Reshaping a nanobody against a streptococcal AraC regulator

The target is an AraC family transcriptional regulator from Streptococcus.

Target sequence: MKDKLSEPLHYYTKGWSNSFDLDKIRQFSKQNMSSYKYQYHFENNILKAVKSGSEFLLKETVEHFSNSIVPIISGDELRSEKNYSIIIYDRLSQATIQAGLDIETAYRARDRFIKETESTISLNEVLKLRDTAILFYTQQVHSLKRHLGTPHSQTIVAVIRYLENNLNRFIKTEEIAKECHMSESKLRKLFKQEKHITIQQYFLNFKNRSC

Starting nanobody: QVQLVESGGGLVQAGGSLRLSCAASGRTSRIGAMGWFRQAPGKEREIVGAIIWSDGSTYYADSVRGRVTISRDYAQNTVYLQMNSLKPEDTAVYYCAARGRFLLFFIDSASLYGYWGQGTQVTVSS

Backbone model:
Amino acid sequence: MKDKLSEPLHYYTKGWSNSFDLDKIRQFSKQNMSSYKYQYHFENNILKAVKSGSEFLLKETVEHFSNSIVPIISGDELRSEKNYSIIIYDRLSQATIQAGLDIETAYRARDRFIKETESTISLNEVLKLRDTAILFYTQQVHSLKRHLGTPHSQTIVAVIRYLENNLNRFIKTEEIAKECHMSESKLRKLFKQEKHITIQQYFLNFKNRSC
Amino acid sequence: QVQLVESGGGLVQAGGSLRLSCAASGRTSRIGAMGWFRQAPGKEREIVGAIIWSDGSTYYADSVRGRVTISRDYAQNTVYLQMNSLKPEDTAVYYCAARGRFLLFFIDSASLYGYWGQGTQVTVSS
């Protein structure tokens, strides 16, 4: 803490002293302060609804925040809405990956929405693209949860339920495989195929989330 | 943050016409859409139609098919509802409503409209 910035770090920050000093950041924040807390809660609740896969909860969230005000990041309204939409696309991809969406699917969709957003000059089209992205990611999570009704998905649900009921102890994959009446190798393959992480990684993530 | 004031309601004979107006004031730069809703006695509130603020695209409920027109004066932040060939069934309190820019695909969902006027009575006599 008492050490000054190293000479290499000072070299890298040299060009920033006039743009990113504390006083300039405070002036910028003062211009936008009234809406940042509202924006934070709005965005997080939108992402929560998207992760649930429920259009109903998504509508309820927008209803709850129906007078939402997004800070203007630039003086140009079109550019500002594009910038905001791009931020939302990345947050949507990350949230839905956490909900179990295939990583490649999530990132390819994000990149496509970014490309389409940058290519338009219409404010209305930017707003439509953002809505489409929100609905697309919500529907992907919805489909993932509905897909759990297939024979393979029923197995994955059973595995998850077994883990949830046994958070207080270590569980070997062999035990889970026996409970599901299949080999360990088949269980690991199916689980990795559906969740894109190992059973052990999923269990650790779930255990931390549940504490 | 957004205030809505309706005008133009009243009593009209069946087959007649009526034009409602709604002036928006306050933080109107963030309006995504404005709409007209109506509520007849003993019935649930229903959409009549809406207009997307950025490009003027309109939506109309099937129940008013071909008899209403929604337009806007962008400069004055005013939306209009022109109703023609009025029927006694059109008797209701008519509400102006406004909403934000998110989820415009659900243009007809009343719950997504966060700002409402006090309503204006329209009565169509036979």

All structures and binding outcomes here are computed predictions, not measurements.

Problem: What do the swaps F106W and S111R do to the nanobody's predicted affinity?

Solution: They raise it, and both enter the parent sequence. In the binder's CDR3 loop, Trp106 keeps the old contacts with target Lys59 and Leu135 and also reaches Glu55. Arg111 rests against target Glu63, as serine did, and adds a salt bridge. The larger ring, the charge pairing or both could be responsible.

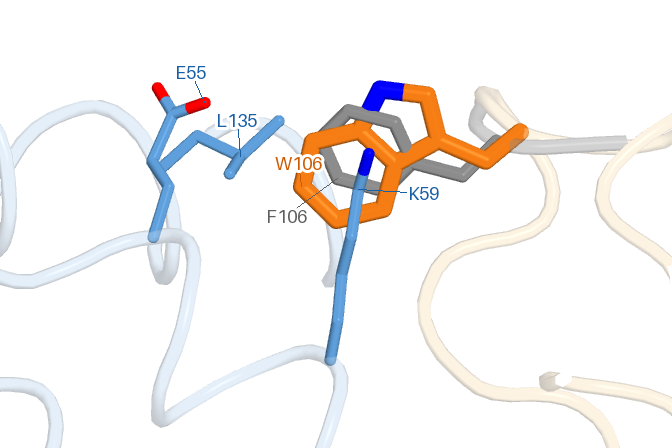
F106W, with the old side chain gray, the new one orange, and target Glu55, Lys59 and Leu135 blue. Each close-up shows one of several predicted models, with close polar atoms joined by dashes; the text goes by what most predictions agree on, which may be fewer bonds.

Problem: Would S54R and R101F be worth keeping?

Solution: No, predicted binding declines sharply. In the parent sequence, CDR2's Ser54 touches target Leu123, while CDR3's Arg101 forms salt bridges with target Glu77 and Glu81. The variant cannot be placed reliably. Losing those bridges is a plausible cause, though this round does not separate the swaps.

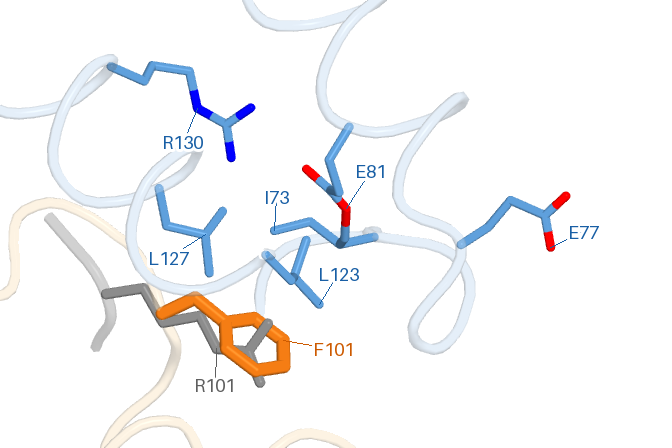
R101F with target Glu77, Glu81 and Leu127.

Problem: G114F would impair recognition of the target. True?

Solution: Not true; modelled recognition stays about level, and the parent sequence stands. CDR3's Gly114 only grazes target Ser66, whereas phenylalanine lies against Glu63, Phe65, Ser66 and Asn67. Binder Arg111 gains a salt bridge to target Glu60, but binder Tyr115 loses its packing against Asn67, so gains and losses may cancel.

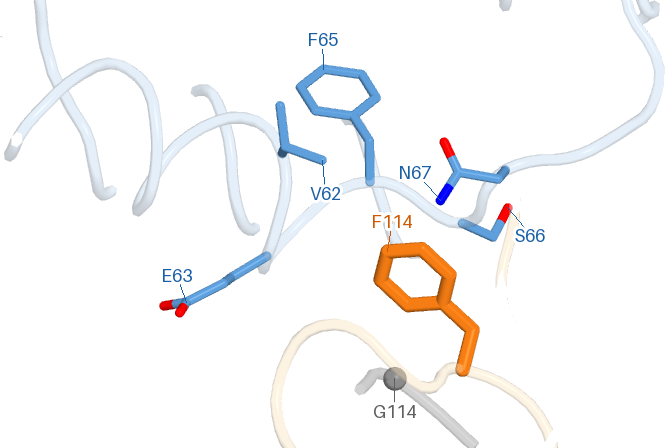
G114F with target Glu63, Phe65, Ser66 and Asn67.

Problem: Is L103T a gain or a loss for binding?

Solution: A predicted loss. CDR3's Leu103 nestles against target Leu58 and Val62, with its backbone hydrogen bonded to Asp131. Threonine still touches Val62 and bonds to Asp131, but misses Leu58. Despite new polar contacts elsewhere, this greasy patch seems to prefer the longer, nonpolar side chain.

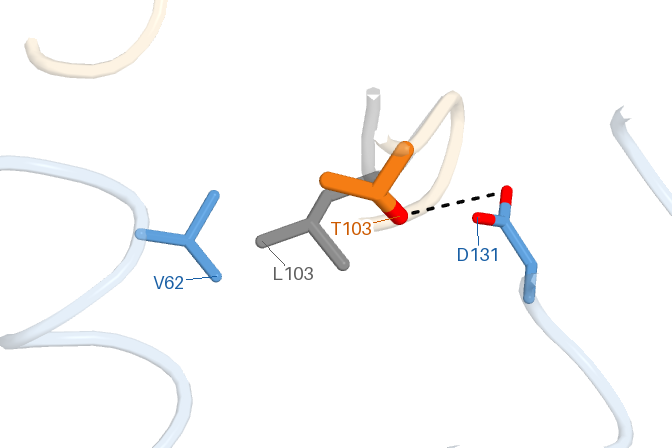
L103T with target Val62 and Asp131, the old binder overlaid on the new pose.

Problem: What do R30D and F102L do to affinity?

Solution: They lower it in the model. CDR1's Arg30 leans on target Val70, while aspartate merely brushes Ile69. CDR3's Phe102 sits among target Phe42, Tyr84, Arg130 and Ile134, of which leucine retains only Phe42 and Ile134. Both swaps give up packing, so either could contribute.

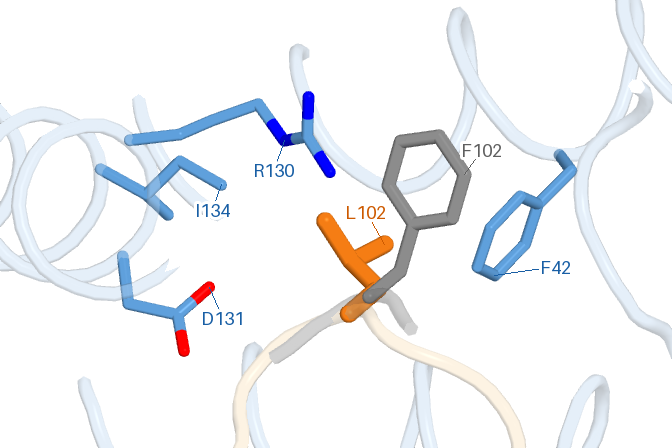
F102L with target Phe42, Arg130 and Ile134, the old binder overlaid on the new pose.

Problem: If R101L and L104V were adopted, would they be worth keeping?

Solution: No, predicted binding falls steeply, and no trustworthy complex emerges. Leucine cannot replace binder Arg101's salt bridges to target Glu77 and Glu81. Valine, which branches close to the main chain, might also disturb the backbone hydrogen bond from binder position 104 to target Asp131.

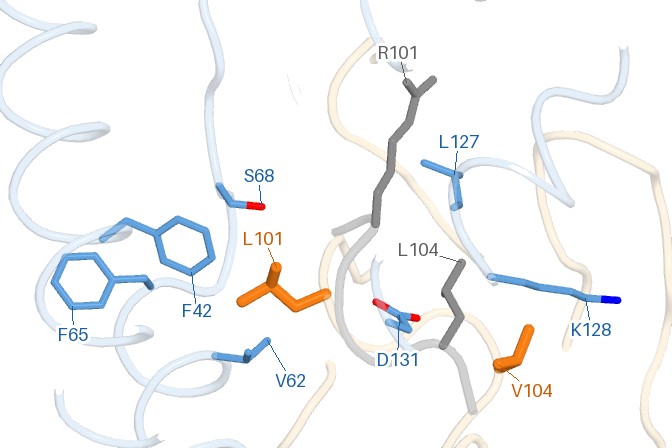
R101L and L104V with target Leu127, Lys128 and Asp131, the variant overlaid on the earlier pose.

Problem: R30W with I52H would impair recognition. True?

Solution: Not true; predicted recognition improves, and both swaps join the parent sequence. Binder Trp30 keeps the contact with target Val70 and adds Ser68, while CDR2's position 52 only skims target Asn124 before and after. Elsewhere, binder Phe102 picks up target Ile69, and binder Tyr115 loses its hydrogen bond to target Asn67. A broad ring lying on the target's loop is an appealing explanation, but histidine may contribute too.

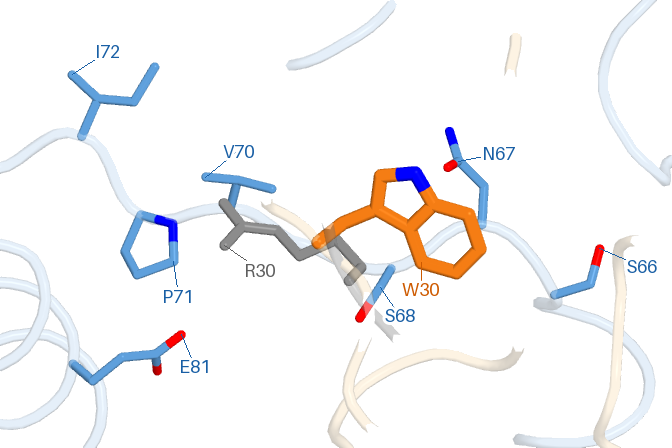
R30W with target Asn67, Ser68 and Val70.

Problem: Is the G100D and Y115L variant a gain or a loss?

Solution: A large predicted loss. In CDR3, Asp100 hydrogen bonds to target Ser68, which glycine hardly reached, and Leu115 gives up tyrosine's faint contact with target Asn67. Packing against target Ile69 passes from binder Phe102 to Trp30. These contacts do not explain so large a drop, though partly burying a charge could be costly.

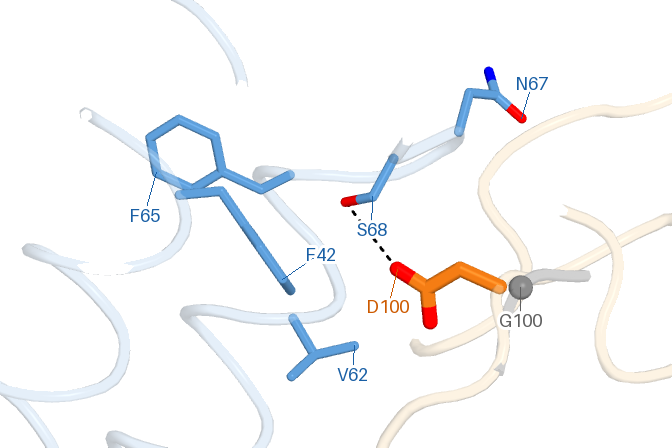
G100D with target Phe65, Asn67 and Ser68.

Problem: What does F105L do to affinity?

Solution: It lowers the computed affinity. CDR3's Phe105 covers target Asp131 and Leu135, while leucine reaches only Leu135. Binder Ser54 and Phe102 also lose contact with target Leu123 and Ile69, respectively. The wide, flat ring probably fits this helix surface better.

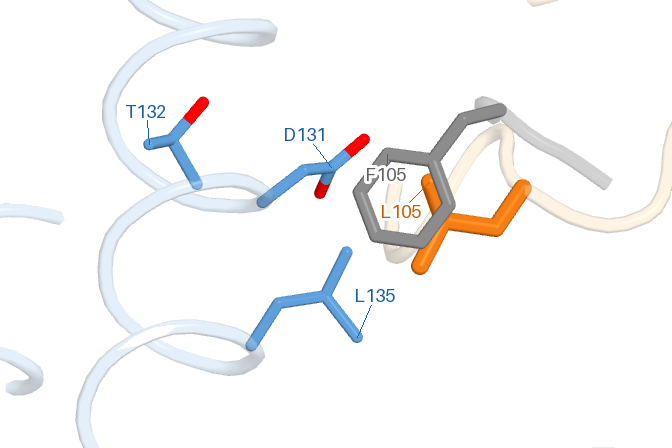
F105L with target Asp131, Thr132 and Leu135.

Problem: Would L112Y and G114M be worth adopting?

Solution: No, modelled binding is far weaker. In CDR3, Tyr112 meets target Val62 and Glu63 just as leucine did, and Met114 adds only a light touch on target Asn67 to glycine's on Ser66. The contacts offer no clear reason, and crowding from the added bulk is only a guess.

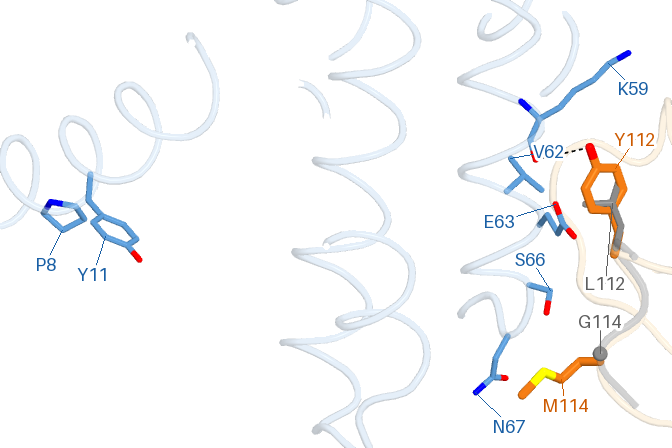
L112Y and G114M with target Val62, Glu63, Ser66 and Asn67.

Problem: F105N with R111N would impair recognition. True?

Solution: True, and the predicted damage is severe. Binder Asn105 leaves target Leu135 for Leu127 and makes a backbone hydrogen bond to Asp131. Binder Asn111 trades the salt bridge with target Glu63 for a hydrogen bond to its backbone, and the whole nanobody shifts. The new bonds apparently cannot make up for the lost ring and charge.

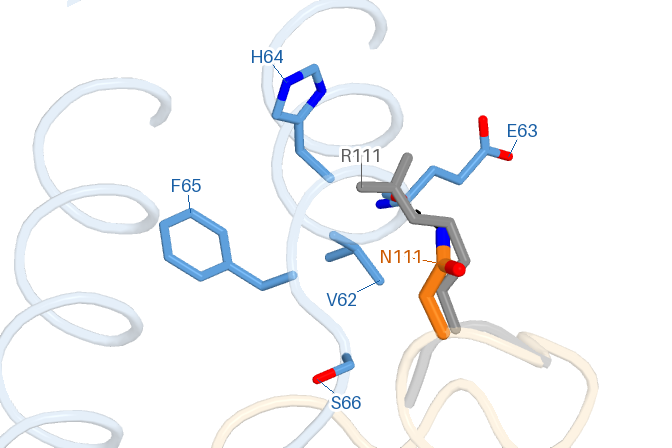
R111N with target Val62, Glu63 and His64, the old binder overlaid on the new pose.

Problem: Are W30R and W106P together a gain or a loss?

Solution: A heavy predicted loss, leaving the binder's placement uncertain. The swaps remove one tryptophan from target Ser68 and Val70 and another from target Lys59 and Leu135. Earlier designs dock with Arg30, so suspicion leans toward proline, which constrains the backbone, but it is not tested alone.

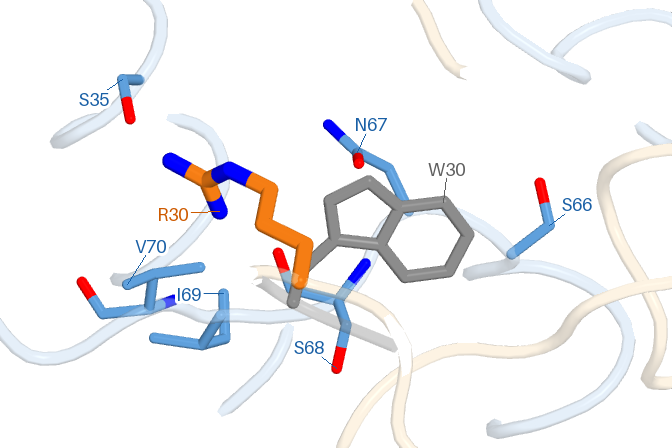
W30R with target Ser68, Ile69 and Val70, the variant overlaid on the earlier pose.

Problem: What does F102K do to affinity?

Solution: It lowers predicted affinity drastically, and no convincing binding arrangement remains. Binder Phe102 is surrounded by target Phe42, Ile69, Tyr84, Arg130 and Ile134. Lysine would bring a positive charge into a largely hydrophobic pocket beside an arginine, which likely explains why this swap alone does so much harm.

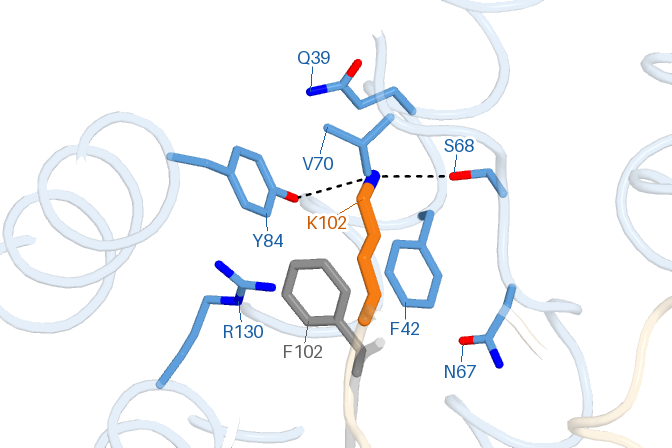
F102K with target Phe42, Tyr84 and Arg130.

Problem: If S109E were adopted, would it be worth keeping?

Solution: Yes, predicted binding improves, and it enters the parent sequence. CDR3's Ser109 scarcely reaches target Lys59 and Glu63, whereas glutamate lies along Lys59 and forms a salt bridge with it. Binder Trp106 and Leu112 also gain contacts with target Leu58 and Lys59, respectively. The charge pair may help seat the loop against this helix.

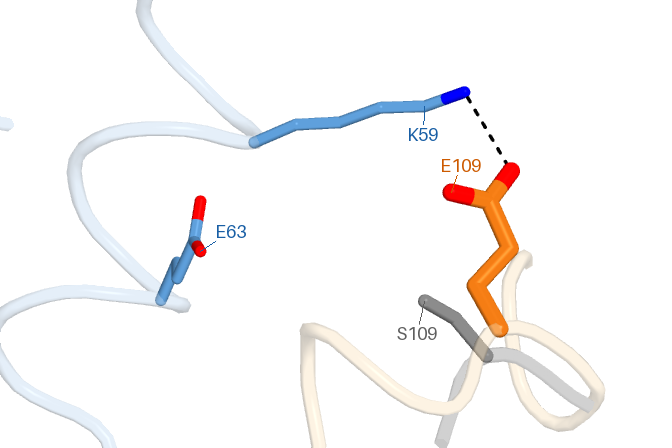
S109E with target Lys59 and Glu63.

Problem: L104K would impair recognition. True?

Solution: True, according to the model. Binder Lys104 preserves leucine's backbone hydrogen bond to target Asp131 but gains no salt bridge, and binder Trp106 loses contact with target Leu135. The cost may be indirect, through a change in how CDR3 sits.

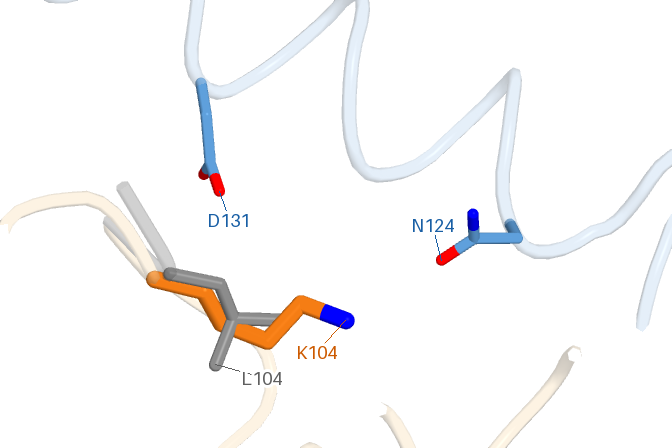
L104K with target Asn124 and Asp131.

Problem: Is W30V with G100L a gain or a loss?

Solution: A predicted loss. Binder Trp30 now rests on target Asn67 and Ser68, while valine touches Val70 instead. Binder Leu100 presses against target Ser66, Ser68 and Val70, where glycine only grazed Ser66. Although binder Asp55 gains a salt bridge to target Lys128, binder Phe102 loses target Tyr84 and Arg130. Loosening that pocket may outweigh the additions.

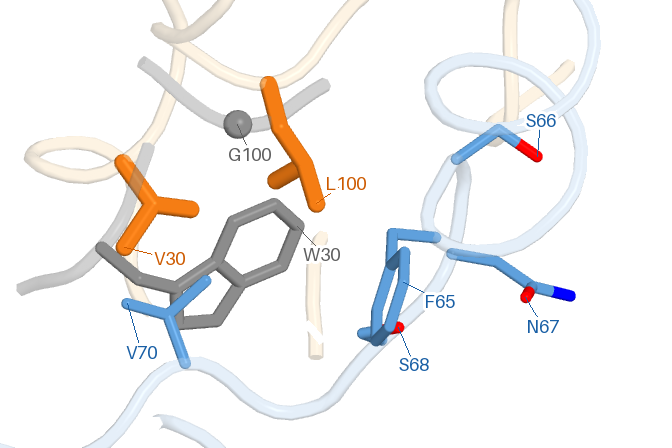
G100L and W30V with target Ser66, Asn67, Ser68 and Val70.

The best design is the parent sequence after the S109E round. It carries R30W, I52H, F106W, S109E and S111R, and is predicted to bind far better than the starting nanobody, with a confidently modelled interface.

Final sequence: QVQLVESGGGLVQAGGSLRLSCAASGRTSWIGAMGWFRQAPGKEREIVGAIHWSDGSTYYADSVRGRVTISRDYAQNTVYLQMNSLKPEDTAVYYCAARGRFLLFWIDEARLYGYWGQGTQVTVSS

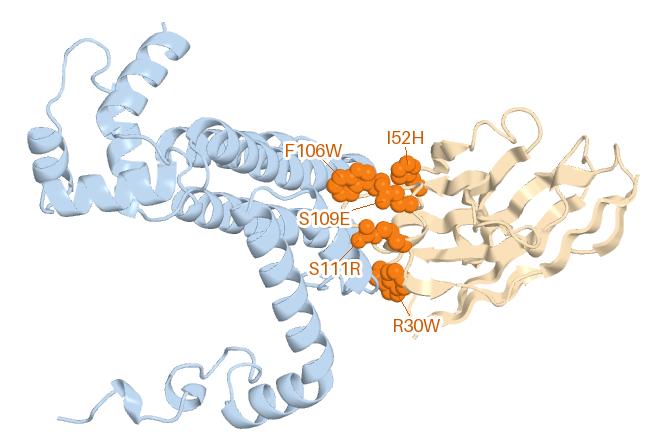
The final complex, with the target pale blue, the binder pale orange and the changed side chains as orange spheres.

The predictions favor a hydrophobic CDR3 core: Phe102 in the pocket of target Phe42, Tyr84, Arg130 and Ile134, Leu103 against target Leu58 and Val62, and aromatic rings at 105 and 106 over target Leu135. The backbone of binder Leu103 and Leu104 bonds to target Asp131.

Around that core they favor matched charges, with binder Arg101 facing target Glu77 and Glu81, binder Glu109 facing target Lys59, and binder Arg111 facing target Glu60 and Glu63. At the edges, binder Trp30 covers the target's Ser68 loop, and binder Ser54 and Asp55 hydrogen bond to target Asn124.

They disfavor lysine at binder positions 102 and 104, and smaller side chains at 103 and 105. Paired swaps warn, less conclusively, against removing Arg101, replacing Gly100, putting proline at 106 or enlarging 112 and 114 together. Extra contacts seem worthwhile only when the core stays seated.